A glutamate on one strand of the target, an FHA domain-containing protein from a Verrucomicrobiales bacterium, met the starting nanobody in three ways: a salt bridge, a backbone-to-backbone hydrogen bond and a hydrogen bond from a tyrosine.

Target sequence: MFFLCIYKGKERMIEVERRQIIIGRPSSSLGHPDLNLQPDKNVSRRHARIFLKDGCYWIEDLGSRLGVLVNGLRVKDPRRVTFGDRILIGRTEVRMVSTELQK

Starting nanobody (VHH): QVQLQESGGGLVQAGGSLRLSCAASGRTSSIFKMGWFRQAPGKEREFVAAINLSGGSTNYADSVKGRFTISRDNAKNTVYLQMNSLKPEDTAVYYCAAVALRGSGREYQYWGQGTQVTVSS

Predicted structure:
């Protein structure tokens, strides 16, 4: 899975090879997340989780301080997320990047 | 620190072939993975292929499996993308990218300027 992360105008392409992806920033007690959003200080250590369920990707807020937005809408319960959706975590925009051809 | 230079792009008819090259220079001993991404006008950048430089293992996007082959020249710090059976939907700017040994080690930190591939019908 590839993620495009945009923070303060800087884009990063990050590869994560896991079925469940913890999104956050590192801590000494919890280690490194699967998707590390440093240097965004507005990101919780365990902020969100992306996981595969029933053939679909889902996103879940893990009790973060600032919450998770998908296309501008607050995530209260786990919900579907797909390629091209704009996920806001802290002040970082996160997008899942497809490995399929787009039409 | 590390510079990537693509070459081999151009115009080709559908069904044709092209071979892209990416030469790495500078502090190349820190690079452990190289790959290709592409971006068509009005679309998001997408993964194409990657190769691990230490073990030679490869990974491909499903859309290019069986048509594209990534390889490397051990002596030249160069990777190649052999593109066969090209389709109009393969038209894009192709970017070489490299992963260095730092932190999590999964960020594509270095990028070339891109080379245009145009596949005409």
């Amino acid at each position: 899975m590839f993620f495009l992360c945009i923070y303060k105008g800087k884009e990063r392409m990050i590869e994560v090879e896991r079925r469940q992806i913890i999104i956050g920033r590192p801590s000494s007690s919890l280690g490194h997340p699967d998707l590390n959003l440093q240097p965004d200080k507005n990101v919780s250590r365990r902020h969100a989780r992306i996981f595969l369920k029933d053939g679909c990707y889902w996103i879940e807020d893990l009790g973060s301080r600032l919450g998770v937005l998908v296309n501008g809408l607050r995530v209260k319960d786990p919900r579907r997320v797909t390629f091209g959706d704009r996920i806001l975590i802290g002040r970082t925009e996160v997008r899942m990047v497809s490995t399929e051809l787009q039409k | 620190q590390v510079q990537l230079q693509e070459s081999g792009g151009g115009l080709v008819q559908a069904g044709g072939s092209l071979r892209l090259s990416c030469a790495a220079s500078g502090r190349t001993s820190s690079i452990f993975k190289m790959g290709w991404f592409r971006q068509a006008p009005g679309k998001e950048r997408e993964f194409v292929a990657a190769i691990n430089l230490s073990g030679g293992s490869t990974n491909y996007a499903d859309s290019v499996k069986g048509r594209f082959t990534i390889s490397r020249d051990n002596a030249k710090n160069t990777v190649y993308l052999q593109m066969n059976s090209l389709k109009p939907e393969d038209t894009a700017v192709y970017y070489c990218a490299a992963v260095a040994l730092r932190g999590s080690g999964r960020e594509y930190q270095y990028w070339g300027q891109g080379t245009q591939v145009t596949v005409s019908s």

All structures and binding outcomes here were computed predictions, with nothing measured at the bench. Numbering is sequential along each chain rather than by an antibody scheme, and residues are the binder's unless marked as the target's.

That glutamate was target E15, and its partners were K33 in CDR1 and R106 and Y108 in CDR3. Nearby, framework residues F37, F47 and W111 covered a hydrophobic patch formed by target F2 and M13. Each candidate was built on the best design so far, the incumbent, and its replacements carried forward only if it took that place.

The first replacement was R106F. The arginine lay against target E15 and paired with it backbone to backbone. The candidate was flagged as probably far looser than the incumbent. The model could not place it reliably, leaving no new contacts to interpret.

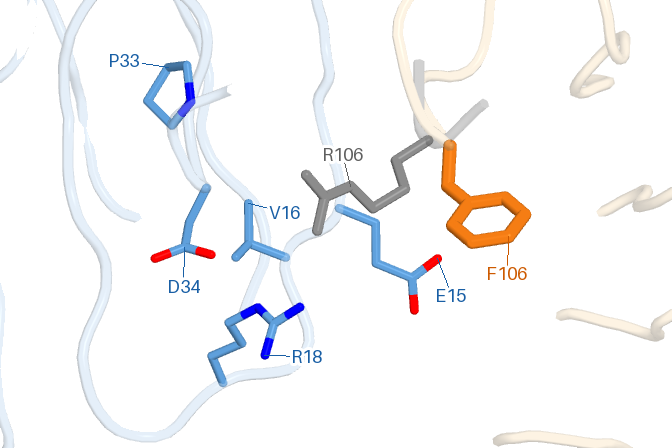
R106F, with the old side chain in gray, the new one in orange, and target E15, V16, R18, P33 and D34 in blue. These views use one predicted model apiece and draw its polar contacts as dashes; the text follows the consensus of the predictions, so the two can differ.

R106L tried a branched aliphatic side chain at the same contact with target E15. Relative to the incumbent, it seemed in the model to strongly disfavor complex formation. No dependable binding mode emerged. Leucine and phenylalanine can both make backbone hydrogen bonds, so their purely nonpolar side chains may have suited these surroundings poorly.

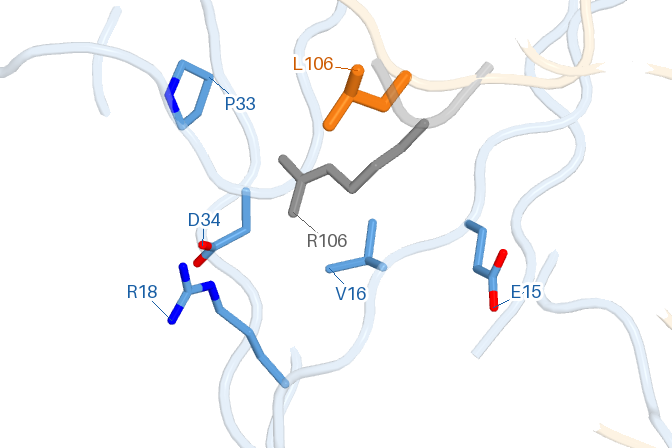
R106L beside target E15, V16, R18, P33 and D34.

Y108H changed the tyrosine that rested on target F2, paired with the backbone of target M13 and hydrogen-bonded to target E15. The model suggested that this left affinity much lower than before. The binder's placement became uncertain, perhaps because a smaller, more polar ring covered the hydrophobic patch badly.

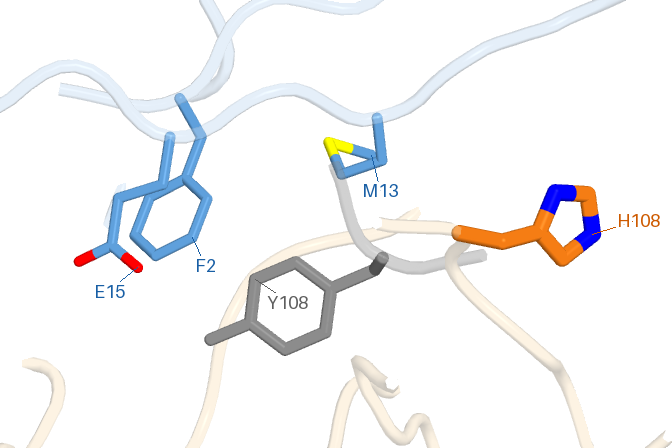
Y108H with target F2, M13 and E15.

R106H put an imidazole where arginine had leaned on target E15. Once it was in the sequence, predicted affinity was higher, and this candidate became the incumbent. H106 kept the backbone bond but lost the packing. Elsewhere, E107 gained a salt bridge with target R12, S104 a hydrogen bond to the backbone of target P33, and D62 a contact with target E100. A compact polar residue may have let the neighboring loop settle better.

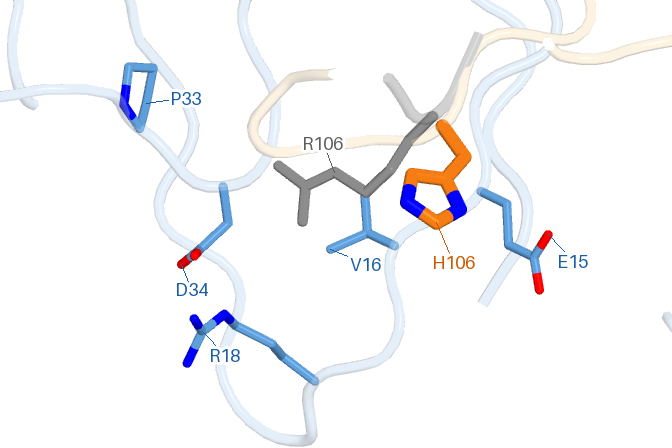
R106H near target E15, V16, R18, P33 and D34.

Y108L exchanged the ring that now lay on target F2 and M13, and its hydrogen bond to target E15, for an aliphatic group. On introducing it, what we saw was far looser predicted binding. There was no trustworthy complex, which suggested that hydrophobicity alone was not enough here.

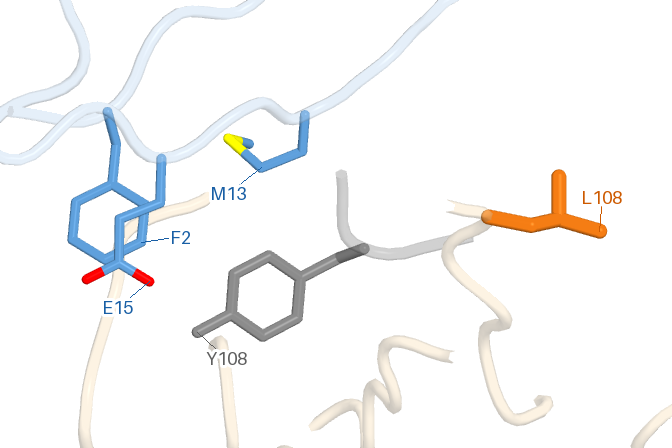
Y108L with target F2, M13 and E15.

G105Y added a side chain to a CDR3 glycine that only grazed target I14, E15, V16 and D34. This variant's affinity was estimated to be lower than the incumbent's. The tyrosine hydrogen-bonded to target R12 and lay against target I14 and N36, and the framework picked up contacts with target T99 and Q102. However, S104 lost its bond to target P33. Accommodating the ring may have cost the loop more than the new contacts repaid.

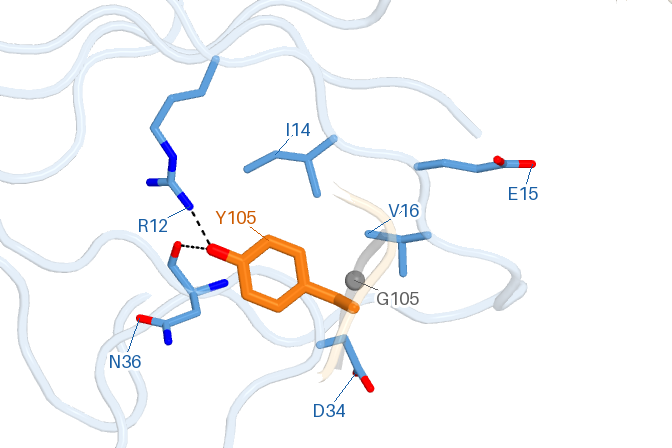
G105Y among target R12, I14, D34 and N36.

S104N replaced the CDR3 serine that bonded to the backbone of target P33 and touched target D34. It was flagged as probably looser than the incumbent in the model. The asparagine merely brushed target R12, although H106 gained packing against target E15. Losing the hold on the target loop was the likely cost.

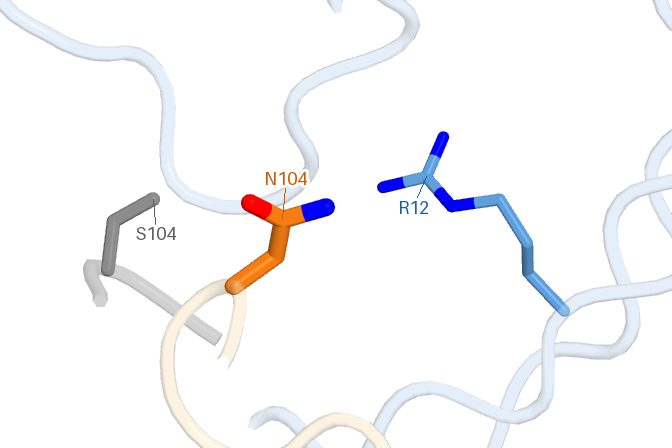
S104N shown with target R12.

S104D/H106Y/E107V altered three CDR3 contacts: the serine's with target P33 and D34, the histidine's backbone bond to target E15, and the glutamate's with target R12 and I14, including the salt bridge. Together they were predicted to disfavor the complex heavily. The binder shifted, leaving D104 and Y106 without stable partners, V107 against target V97, and D62 away from target E100. No single replacement could be blamed.

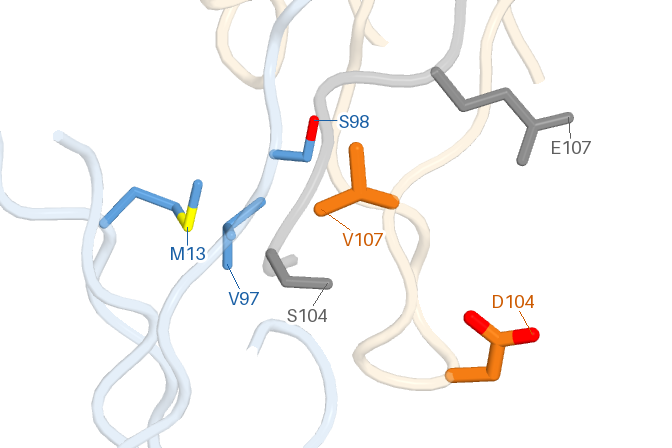
S104D and E107V with target M13, V97 and S98.

L53W/H106R/Y108F changed a CDR2 leucine with no lasting target contact, the histidine paired with target E15, and the tyrosine on target F2 and M13. The model put affinity lower than before. W53 found no steady partner, R106 kept the backbone bond, and F108 kept the tyrosine's contacts except the hydrogen bond to target E15. A61 gained contact with target T99, while S104 lost its bond to target P33. Undoing R106H plausibly contributed, though the effects were not separated.

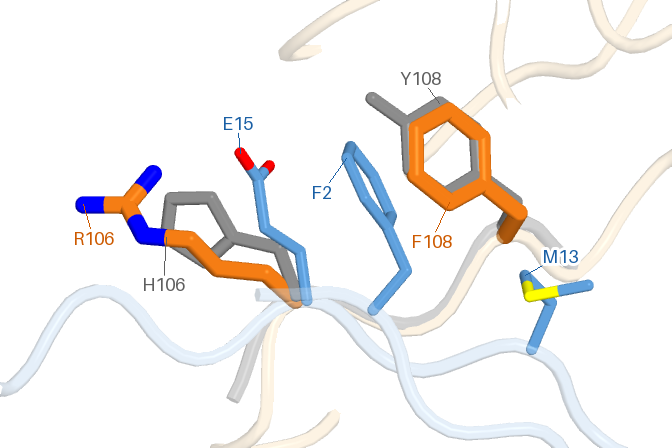
Y108F and H106R with target F2, M13 and E15.

Y108R placed a flexible cation where tyrosine covered target F2 and M13 and bonded to target E15. With it in the sequence, expected affinity was much lower. The model settled on no clear arrangement. Any attraction to target E15 apparently could not substitute for the ring's packing.

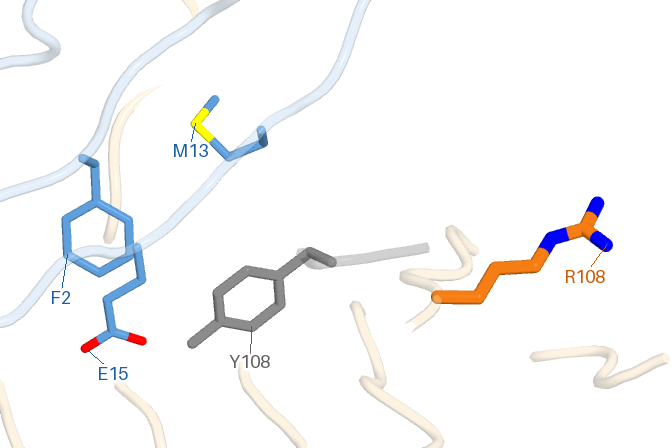
Y108R beside target F2, M13 and E15.

K33R/G105Q/Y108F changed the lysine salt-bridged to target E15, the glycine skimming target I14 and its neighbors, and the tyrosine on target F2 and M13. Introducing these gave tighter predicted binding, and all three passed into the new incumbent. R33 kept the salt bridge, F108 kept the packing and backbone pairing, and Q105 reached target I14 and N36, hydrogen-bonding to the latter's backbone. F47 gained a backbone bond with target S98 and A61 touched target T99, while S104 let go of its bond to target P33. The glutamine's contacts offered a tempting explanation, but the credit belonged to the set.

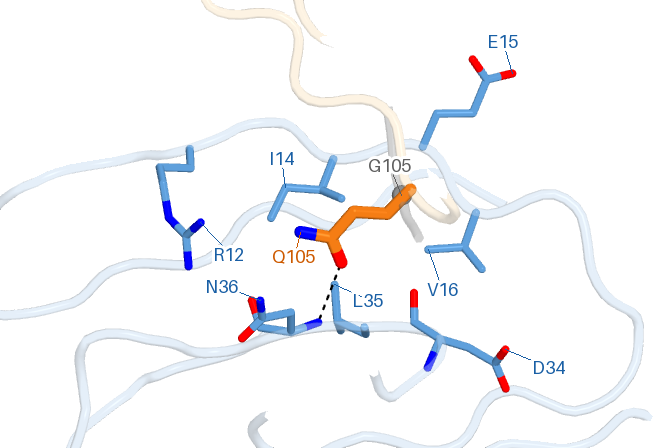
G105Q among target R12, I14, D34, L35 and N36.

R33N/H106W/F108M replaced both remaining partners of target E15 and the ring on target F2 and M13. Affinity was estimated to be far below the incumbent's. No reliable complex was found, and the lost charge, added bulk and missing ring could each have contributed.

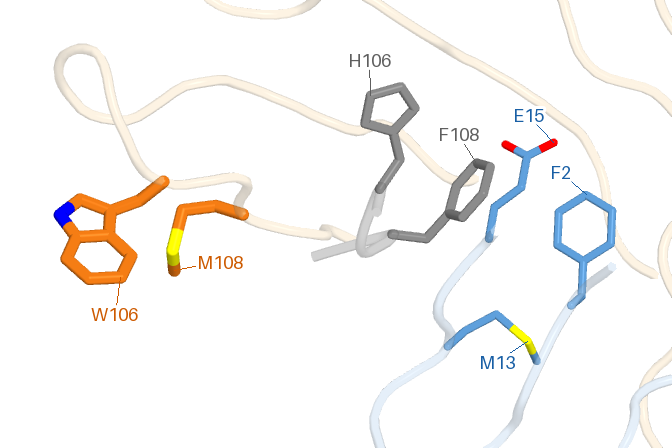
F108M and H106W with target F2, M13 and E15.

F108L changed only the phenylalanine lying on target F2 and M13. The prediction flagged it as probably much looser than the incumbent. As with Y108L, the binder could not be placed with confidence, pointing to a need for a broad, flat side chain.

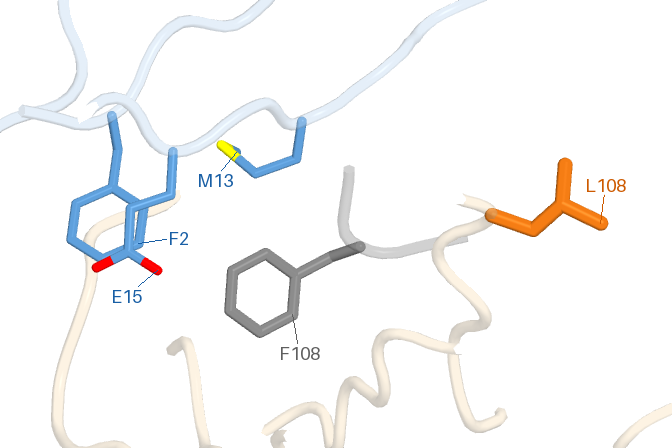
F108L with target F2, M13 and E15.

R33F/S104L/F108L replaced the arginine bridging to target E15, a serine now only grazing target H32, P33 and D34, and the ring on target F2 and M13. Relative to the incumbent, the set seemed to strongly disfavor the modelled complex. It yielded no credible binding mode. F108L had done as much alone, so little could be learned about the other two.

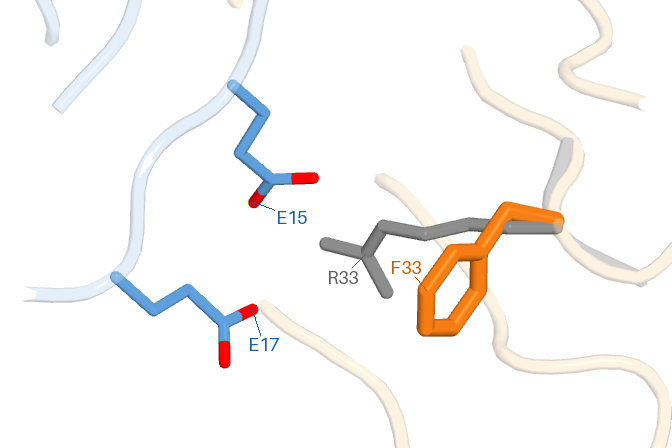
R33F near target E15 and E17.

S104Y put a large aromatic residue in place of that serine at the edge of target H32, P33 and D34. The model suggested higher affinity than before, making this the incumbent. Y104 lay against all three and against target N36, to which it also hydrogen-bonded. The ring probably spanned a loop surface that serine was too small to cover.

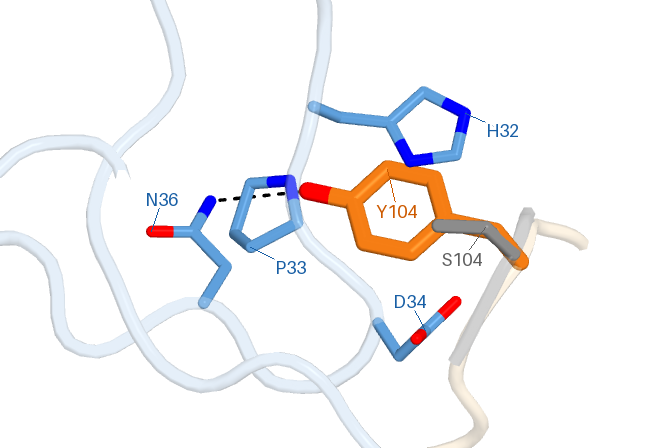
S104Y with target H32, P33, D34 and N36.

N59F changed a CDR2 asparagine that had no persistent contact with the target. Once it was in, computed affinity was far lower. The model lost confidence in the binder's placement, and the contacts did not explain why.

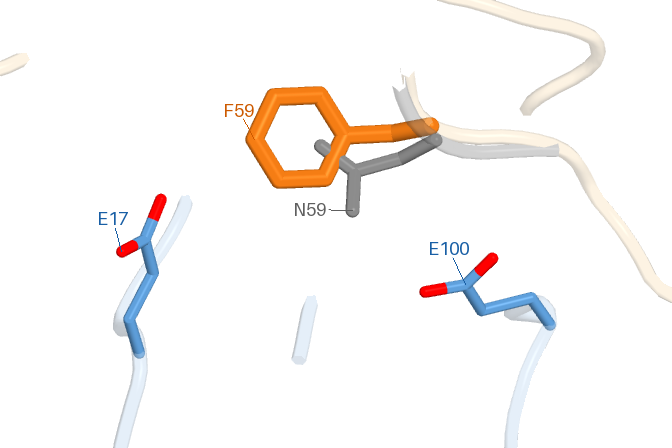
N59F shown with target E17 and E100.

F108L was then tried with Y104 present, again replacing the ring on target F2 and M13. What we saw was much looser predicted binding. No dependable complex appeared, so the added loop contacts apparently could not compensate.

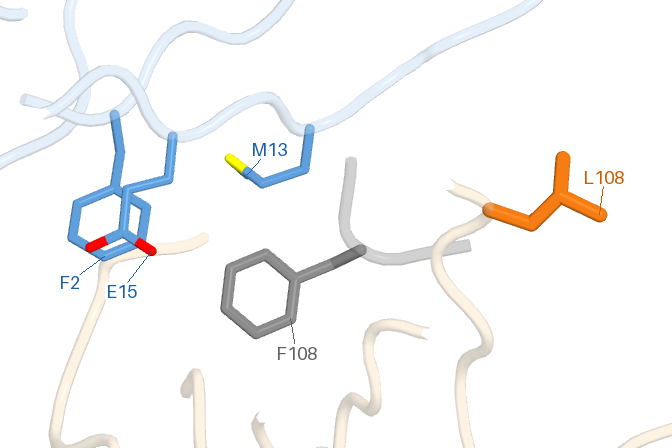
F108L beside target F2, M13 and E15.

Y104N swapped the tyrosine spread across target H32, P33, D34 and N36 for a small amide. Its affinity was estimated to be far lower than the incumbent's. N104 held no consistent contact, in keeping with S104N and with the idea that polarity without the ring's reach served this loop poorly.

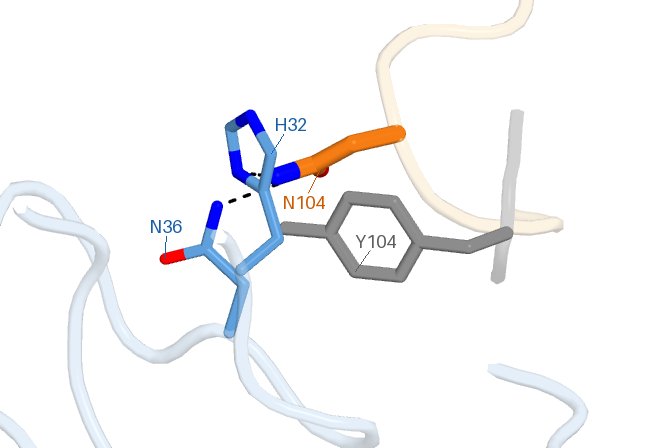
Y104N with target H32 and N36.

E107R reversed the charge of the glutamate that lay against target R12 and I14 and formed a salt bridge with the former. The model flagged it as probably far looser than the incumbent. It had no well-defined placement, plausibly because an attraction to target R12 had become a repulsion.

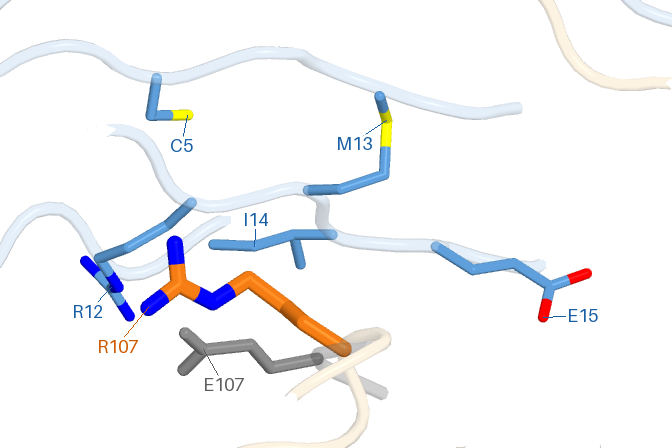
E107R among target C5, R12, M13, I14 and E15.

The best design overall was therefore K33R/S104Y/G105Q/R106H/Y108F, with a confidently modelled interface and far better predicted binding than the start.

Final sequence: QVQLQESGGGLVQAGGSLRLSCAASGRTSSIFRMGWFRQAPGKEREFVAAINLSGGSTNYADSVKGRFTISRDNAKNTVYLQMNSLKPEDTAVYYCAAVALRGYQHEFQYWGQGTQVTVSS

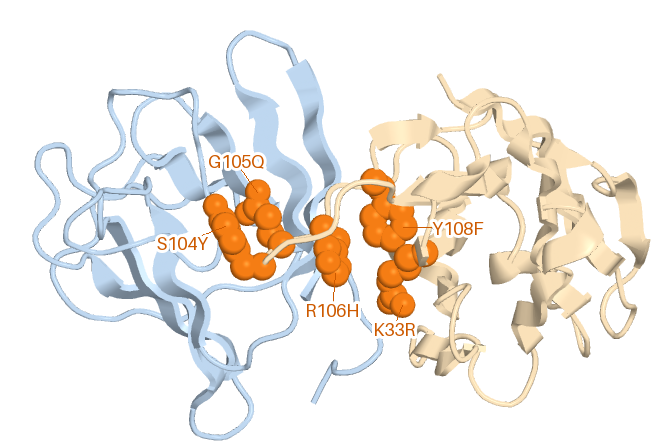
The whole final complex, with the target in pale blue, the binder in pale orange and the side chains that differ from the start as orange spheres.

The predictions favored a binder whose CDR3 paired with the target strand, joining the backbones of positions 106 and 108 to target E15 and M13. Position 108 needed phenylalanine or tyrosine over target F2 and M13. At 106, histidine did best and arginine came next, a preference the backbone bond alone did not explain. Complementary charges flanked this pairing, with E107 facing target R12 and lysine or arginine at 33 facing target E15, although 33 was never changed alone.

Toward the target loop from H32 to N36, the predictions favored tyrosine at 104 and, as part of a combined change, glutamine at 105. The framework contacts were never varied: F37, F47 and W111 on the hydrophobic patch, E44 with target R95, and D62 with target E100. The choices to avoid, by these predictions, were leucine, histidine or arginine at 108, phenylalanine or leucine at 106, arginine at 107, asparagine at 104, tyrosine at 105 and phenylalanine at 59.